# Mutating a helical minibinder against a Rhabditida amidohydrolase

The starting design was a 66-residue minibinder with two helices. It had no reliably modelled position on its target, an amidohydrolase from Rhabditida, or possibly one domain of it.

Target sequence: MASWCADHLRDTNAWSLEGLPLSVNSDEAAKMFDSAVRQLVSWTDCEQLGGISGTMERMMNAEPEFLMGRVFSLGLDAIGTGKSVRRHPSYKAELDVLLADSANLGTIREQRHAKAVHFFANGWD

Starting design: DEEIVKLLSSFLPDFQKMLRVVVEDAKKENPEDAEELEELFEDLIADLVEFVARTLRRYERRRRRR

The two are predicted to dock like this:
Amino acid sequence: MASWCADHLRDTNAWSLEGLPLSVNSDEAAKMFDSAVRQLVSWTDCEQLGGISGTMERMMNAEPEFLMGRVFSLGLDAIGTGKSVRRHPSYKAELDVLLADSANLGTIREQRHAKAVHFFANGWD
Amino acid sequence: DEEIVKLLSSFLPDFQKMLRVVVEDAKKENPEDAEELEELFEDLIADLVEFVARTLRRYERRRRRR
């Protein structure tokens, strides 16, 4: 059932207890991140949260600066929607800002994720 | 080159661990679907590895061209 994608979601402390700490202040953002990942891995939409798109929107509204949320969102755009830096200048701008922000704000783990998404979406630069 | 390989070899296991944590929750909540969920996870990882491999091949070809 897709309802489990909205039940007992990990807050910031729960992510840390898994050994996967997030640089996030909002428990709402951390929970929406958990739900979005659940929807991806199960290939389901949680209607209660408006599908993965609604979940991601709620996540970013709760904490627009949430680094791993931005990494996940931009990664999905590259893999799932076929966006490219050549076709979507605003997408390129978002990737560049993400990379710059990660260098100043993220843990080393998170910086690696930001660099990987940037590299992946831009090809190999 | 070495920096890119280092980046990919450190990023991928961390991302897989995060996905695995969530997949185990899904299998616990949906035991009758556990095998299908495992297959979906394996397919997702395979697609990710293939995208990484394609990106590296493009990078290497472009480095060799003038």

Nothing was tested at the bench, and every structure and binding effect here is a computed prediction. Each design was built from, and compared with, the best one so far, called the reference. Residues belong to the binder unless marked as the target's.

## I4L

I4, in helix 1, had no assignable contacts. With I4L, the binder was predicted to bind about as strongly as the reference. Swapping one hydrophobic isomer for another left its placement uncertain, and the mutation was dropped.

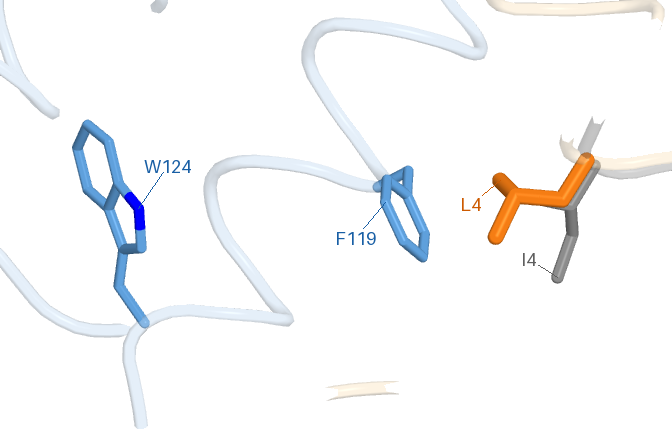
I4L with target F119 and W124, showing the old side chain in gray, the new one in orange and target residues in blue. In every panel, a dashed line is a polar contact in that particular model; the text counts only contacts that most of the models share.

## K17R

K17, also in helix 1, likewise had no known partner. In the K17R variant, the predicted hold on the target was essentially unchanged. Arginine preserved the positive charge, no clear pose emerged, and K17 stayed.

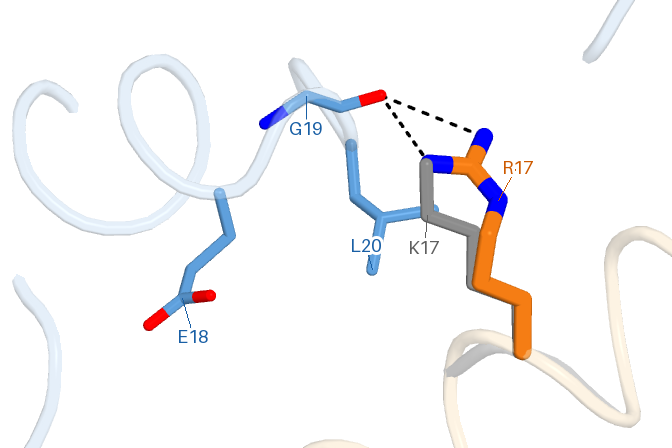
K17R with target E18, G19 and L20.

## F51A

F51 was a large aromatic residue in helix 2, with no defined contacts. F51A was predicted to make the binder stick more tightly. The binder now adopted a clear pose, with A51 against target F120 and W124. The phenyl ring had probably kept the helix from settling onto these bulky residues. This design became the reference.

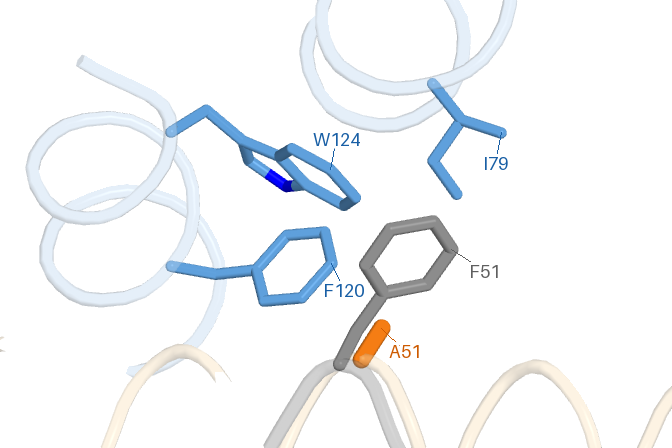
F51A with target I79, F120 and W124.

## I4L with A51 in place

In the new reference, I4 rested on target F119. Checked in silico, I4L looked like a wash. Leucine met the same ring, and D14 gained packing against target R109. Either aliphatic shape seemed adequate, and I4 was retained.

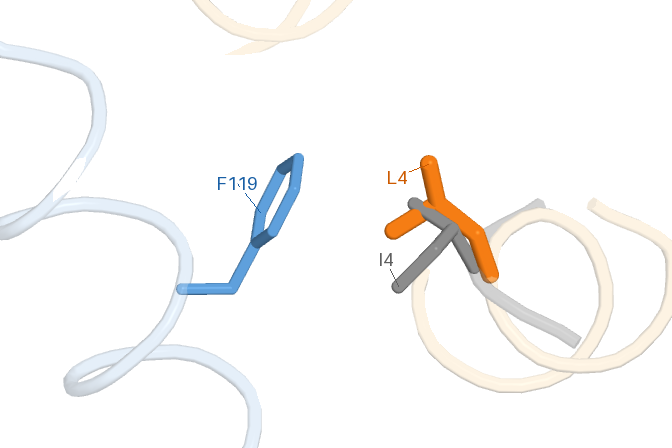
I4L with target F119.

## D14Y and R58M

D14 formed a salt bridge with target R109 and a hydrogen bond with target H113, while R58 hydrogen-bonded to the backbone of target G123 and W124. Taken together, D14Y and R58M appeared to disfavor predicted binding. The pose became uncertain, plausibly because polar anchors had been removed from both helices. Neither mutation could be blamed individually, and both were discarded.

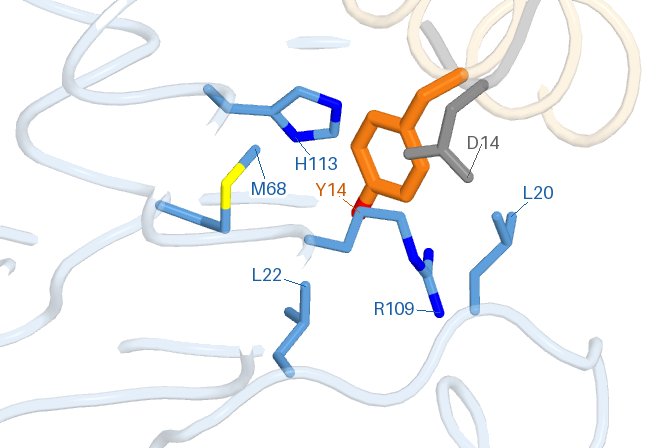
D14Y with target L20, L22, M68, R109 and H113.

## R62E

R62, late in helix 2, hydrogen-bonded to the backbone of target N122. With R62E, the binder was predicted to bind more weakly than the reference, and it lost its defined placement. Glutamate cannot donate that bond, and its negative charge may have been unwelcome near target D125. R62 stayed.

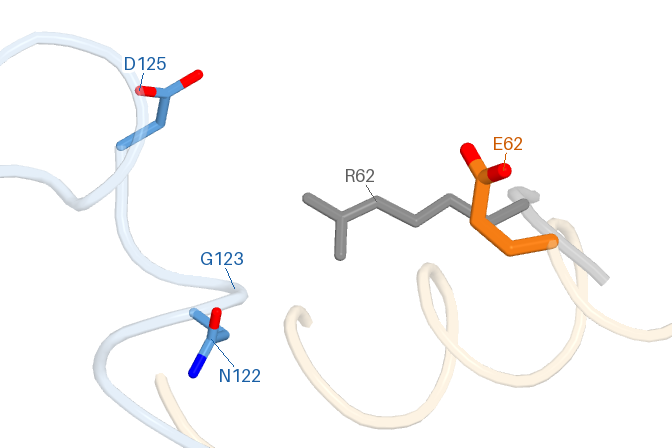
R62E with target N122, G123 and D125.

## S10L and D25I

In helix 1, S10 only grazed target R112, whereas D25 made salt bridges with target R10 and R38. In the S10L and D25I variant, the predicted hold was far weaker, and no reliable pose remained. Removing a carboxylate from between two arginines was a likely cause, although S10L could have contributed. Neither was kept.

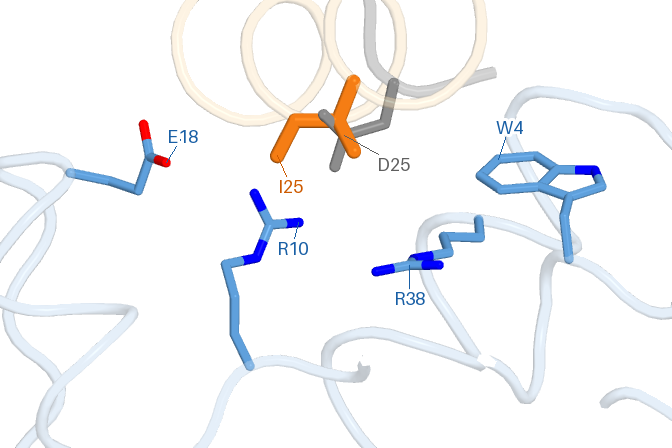
D25I with target W4, R10, E18 and R38.

## A51I

A51 lay against target F120 and W124. A51I was predicted to make the binder stick less tightly. The pose dissolved into uncertainty, as with the original phenylalanine, suggesting that there was room here only for a small side chain. Alanine was retained.

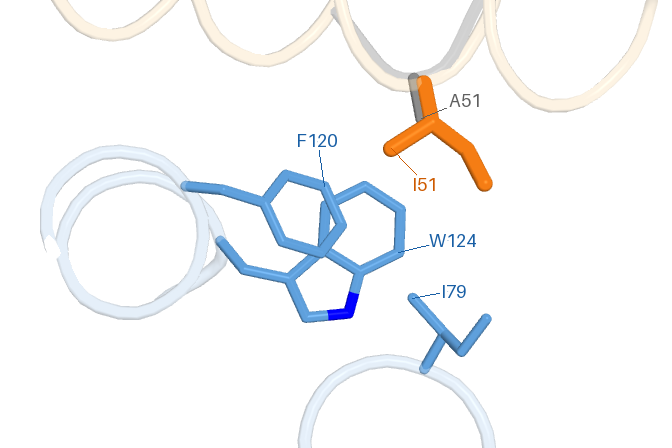
A51I with target I79, F120 and W124.

## D25E

D25 bridged target R10 and R38. Checked in silico, D25E looked like a downgrade, and the binder could no longer be placed with confidence. The charge was preserved, so the extra methylene presumably put the carboxylate out of register with the arginines. D25 stayed.

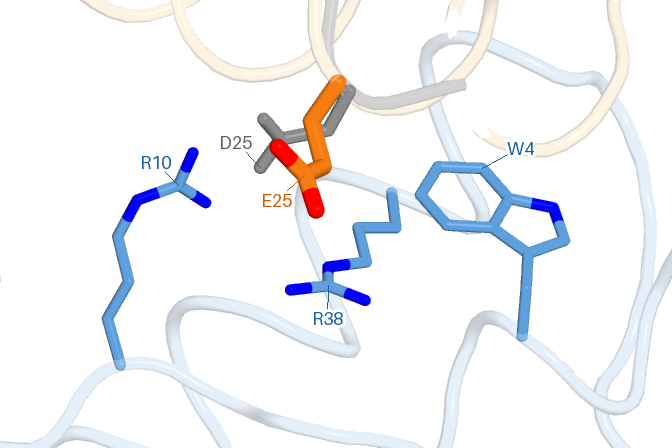
D25E with target W4, R10 and R38.

## R62K

R62 still donated its hydrogen bond to the backbone of target N122. Taken on its own, R62K appeared neutral for predicted binding. Lysine merely brushed that residue, while D14 gained packing on target H113. The hydrogen bond therefore seemed dispensable, pointing to charge as the trouble with glutamate. The reference was unchanged.

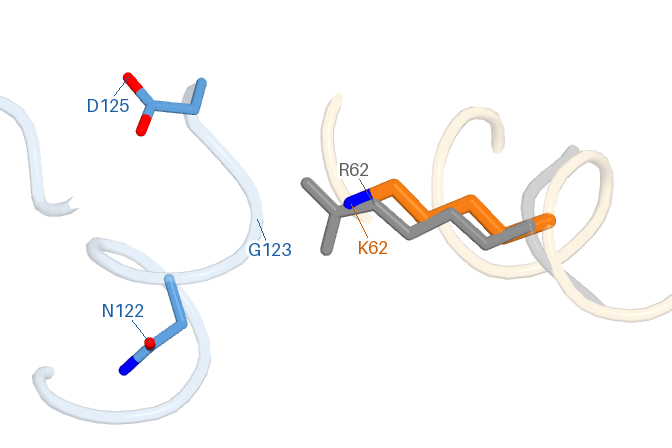
R62K with target N122, G123 and D125.

## K6E and R62W

K6, in helix 1, had no persistent target contact, and R62 bonded to the backbone of target N122. With K6E and R62W, the binder was predicted to bind far more strongly than the reference.

E6 also lacked a steady partner, but W62 packed on target W124, as R58 and Y59 now did. In exchange, A51 lost its contact with that tryptophan, R58 its hydrogen bond to it, and L7 its contact with target A116. An aromatic cluster around target W124 offered the likeliest explanation, though neither mutation was tested alone. Both were carried forward.

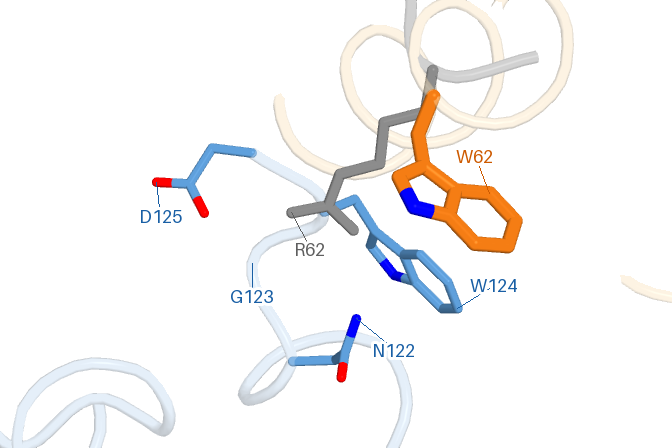
R62W with target N122, G123, W124 and D125.

## A26L

A26, toward the end of helix 1, touched target W4. In the A26L variant, the predicted hold was stronger. Leucine reached both target W4 and R38, apparently filling space that alanine had left open. E29 also gained a salt bridge with target R38 and packing on target H8, and M18 met target M68. This design became the reference.

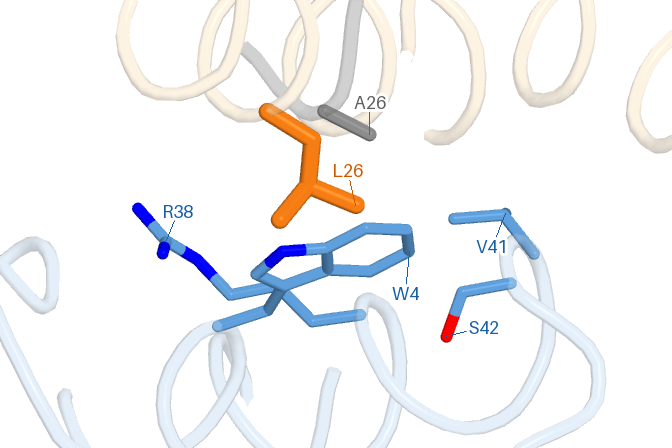
A26L with target W4, R38, V41 and S42.

## Y59H

Y59, in helix 2, packed on target F119 and W124. Y59H was predicted to make the binder stick much less tightly. Histidine still touched target F119, but both it and W62 lost target W124, although R58 regained its backbone hydrogen bond there. The smaller, more polar ring seemed unable to support the aromatic cluster, and Y59 stayed.

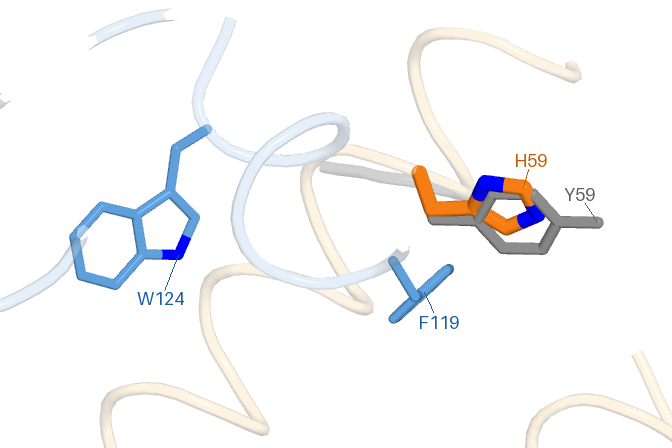
Y59H with target F119 and W124.

## L44V and V52A

In helix 2, L44 packed on target L40 and V41, and V52 on target F120. Checked in silico, L44V with V52A looked like a large downgrade. V44 contacted target W43 instead, while A52 still met target F120. Farther away, N30 lost target W4 and E29 lost target H8. Shortening two hydrophobic side chains may have loosened the fit across the interface. Both mutations were dropped.

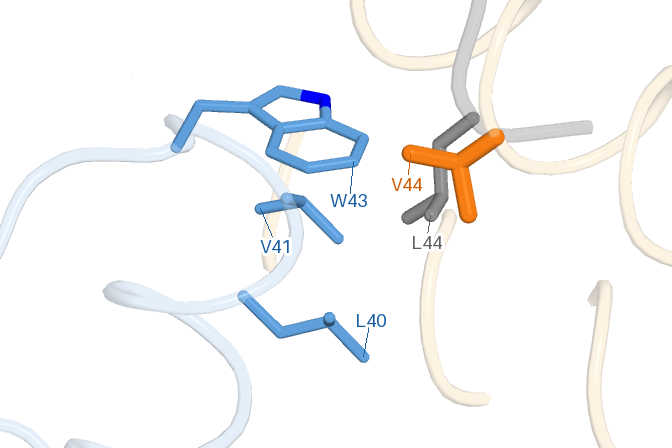
L44V with target L40, V41 and W43.

## E36D

E36, early in helix 2, made no lasting contact with the target. Taken on its own, E36D appeared neutral for predicted binding. Aspartate found no steady partner either, and the loss of the hydrogen bond from N30 to target W4 carried no evident cost. E36 was retained.

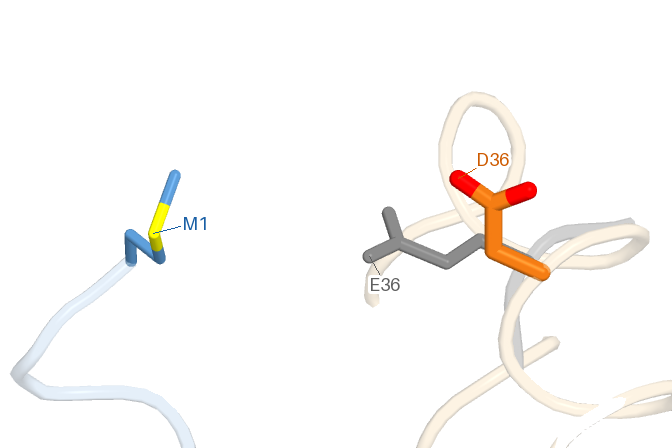
E36D with target M1.

## L40N and V52A

The binder's L40, in helix 2, lay on target S42 and W43, and V52 on target F120. With L40N and V52A, the binder was predicted to bind more weakly than the reference. N40 kept target W43 and hydrogen-bonded to the backbone of target V41, while A52 still touched target F120. However, M18 lost target M68, E29 lost target H8, and N30 lost its hydrogen bond to target W4. Reduced hydrophobic bulk at either site could have been responsible, and neither mutation was kept.

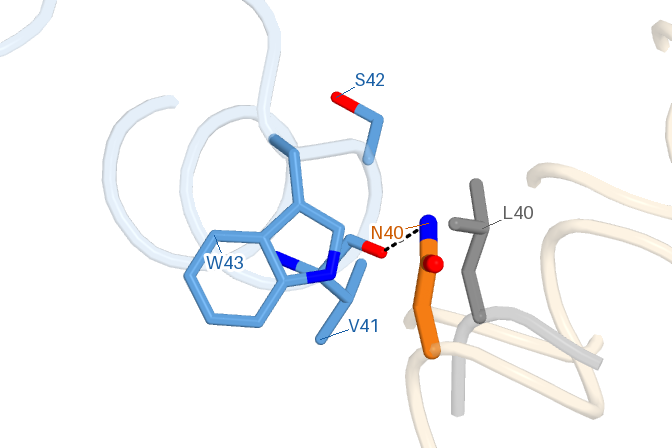
L40N, from the double mutant, with target V41, S42 and W43.

## L40N

The reference still had its L40 against target S42 and W43. In the variant with L40N alone, the predicted hold was about the same. Asparagine retained only the target W43 contact, and D14 gained packing on target H113. This tolerance implicated V52A in the preceding loss, alone or in combination: alanine reached target F120 but probably covered it less well. Leucine stayed.

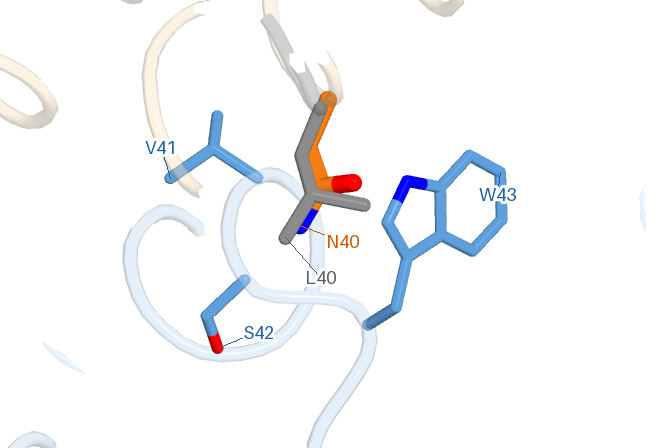
L40N with target V41, S42 and W43.

## L7K and L44H

L7, in helix 1, packed on target R112 and K115, and L44 on target L40 and V41. Together, L7K and L44H were predicted to make the binder stick far less tightly. K7 left both partners and only skimmed target A116. H44 kept its partners, hydrogen-bonded to their backbone and reached target W43, but E29 lost target H8 and R38. A positive charge beside two basic residues, or a polar ring on a hydrophobic patch, could explain the decline. Both mutations were rejected.

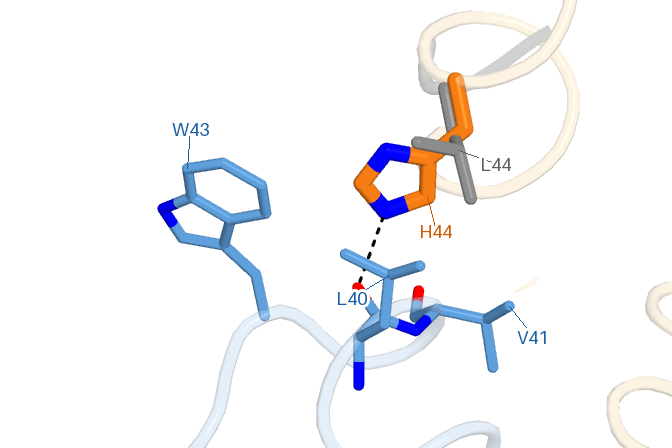
L44H with target L40, V41 and W43.

## The resulting design

The best design carried K6E, A26L, F51A and R62W. It had a confidently modelled interface and was predicted to bind far more strongly than the start.

Final design: DEEIVELLSSFLPDFQKMLRVVVEDLKKENPEDAEELEELFEDLIADLVEAVARTLRRYERWRRRR

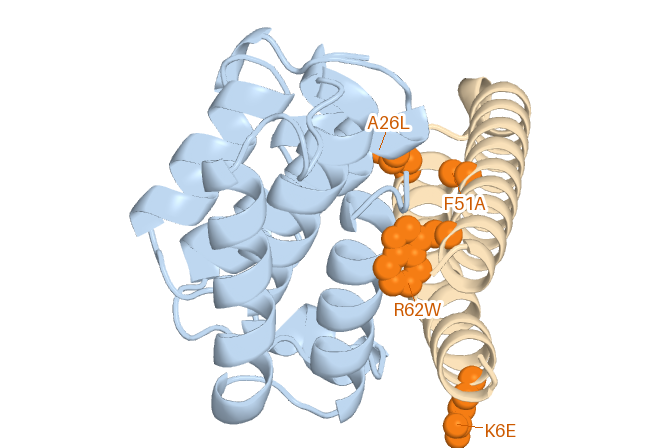
The whole final complex, with the target in pale blue, the binder in pale orange and side chains that differ from the start as orange spheres.

## What this target wants from a binder

The predictions favored close hydrophobic packing on target F119, F120 and W124. That meant a small alanine at binder position 51, valine at 52, tyrosine at 59 and tryptophan at 62, the last seen only alongside E6. At the other end, leucine at 26 suited target W4 and R38. Leucines at 7 and 44 also seemed worth keeping, though they were changed only in double mutants.

The models also favored acidic partners for the target's arginines: D25 for target R10 and, with less direct evidence, D14 for target R109 and E29 for target R38. Positions 4, 36 and 40 tolerated the substitutions tried.

The changes to avoid, by these predictions, were bulk at 51, a longer acid at 25, a negative charge at 62, histidine at 59 and probably a smaller side chain at 52.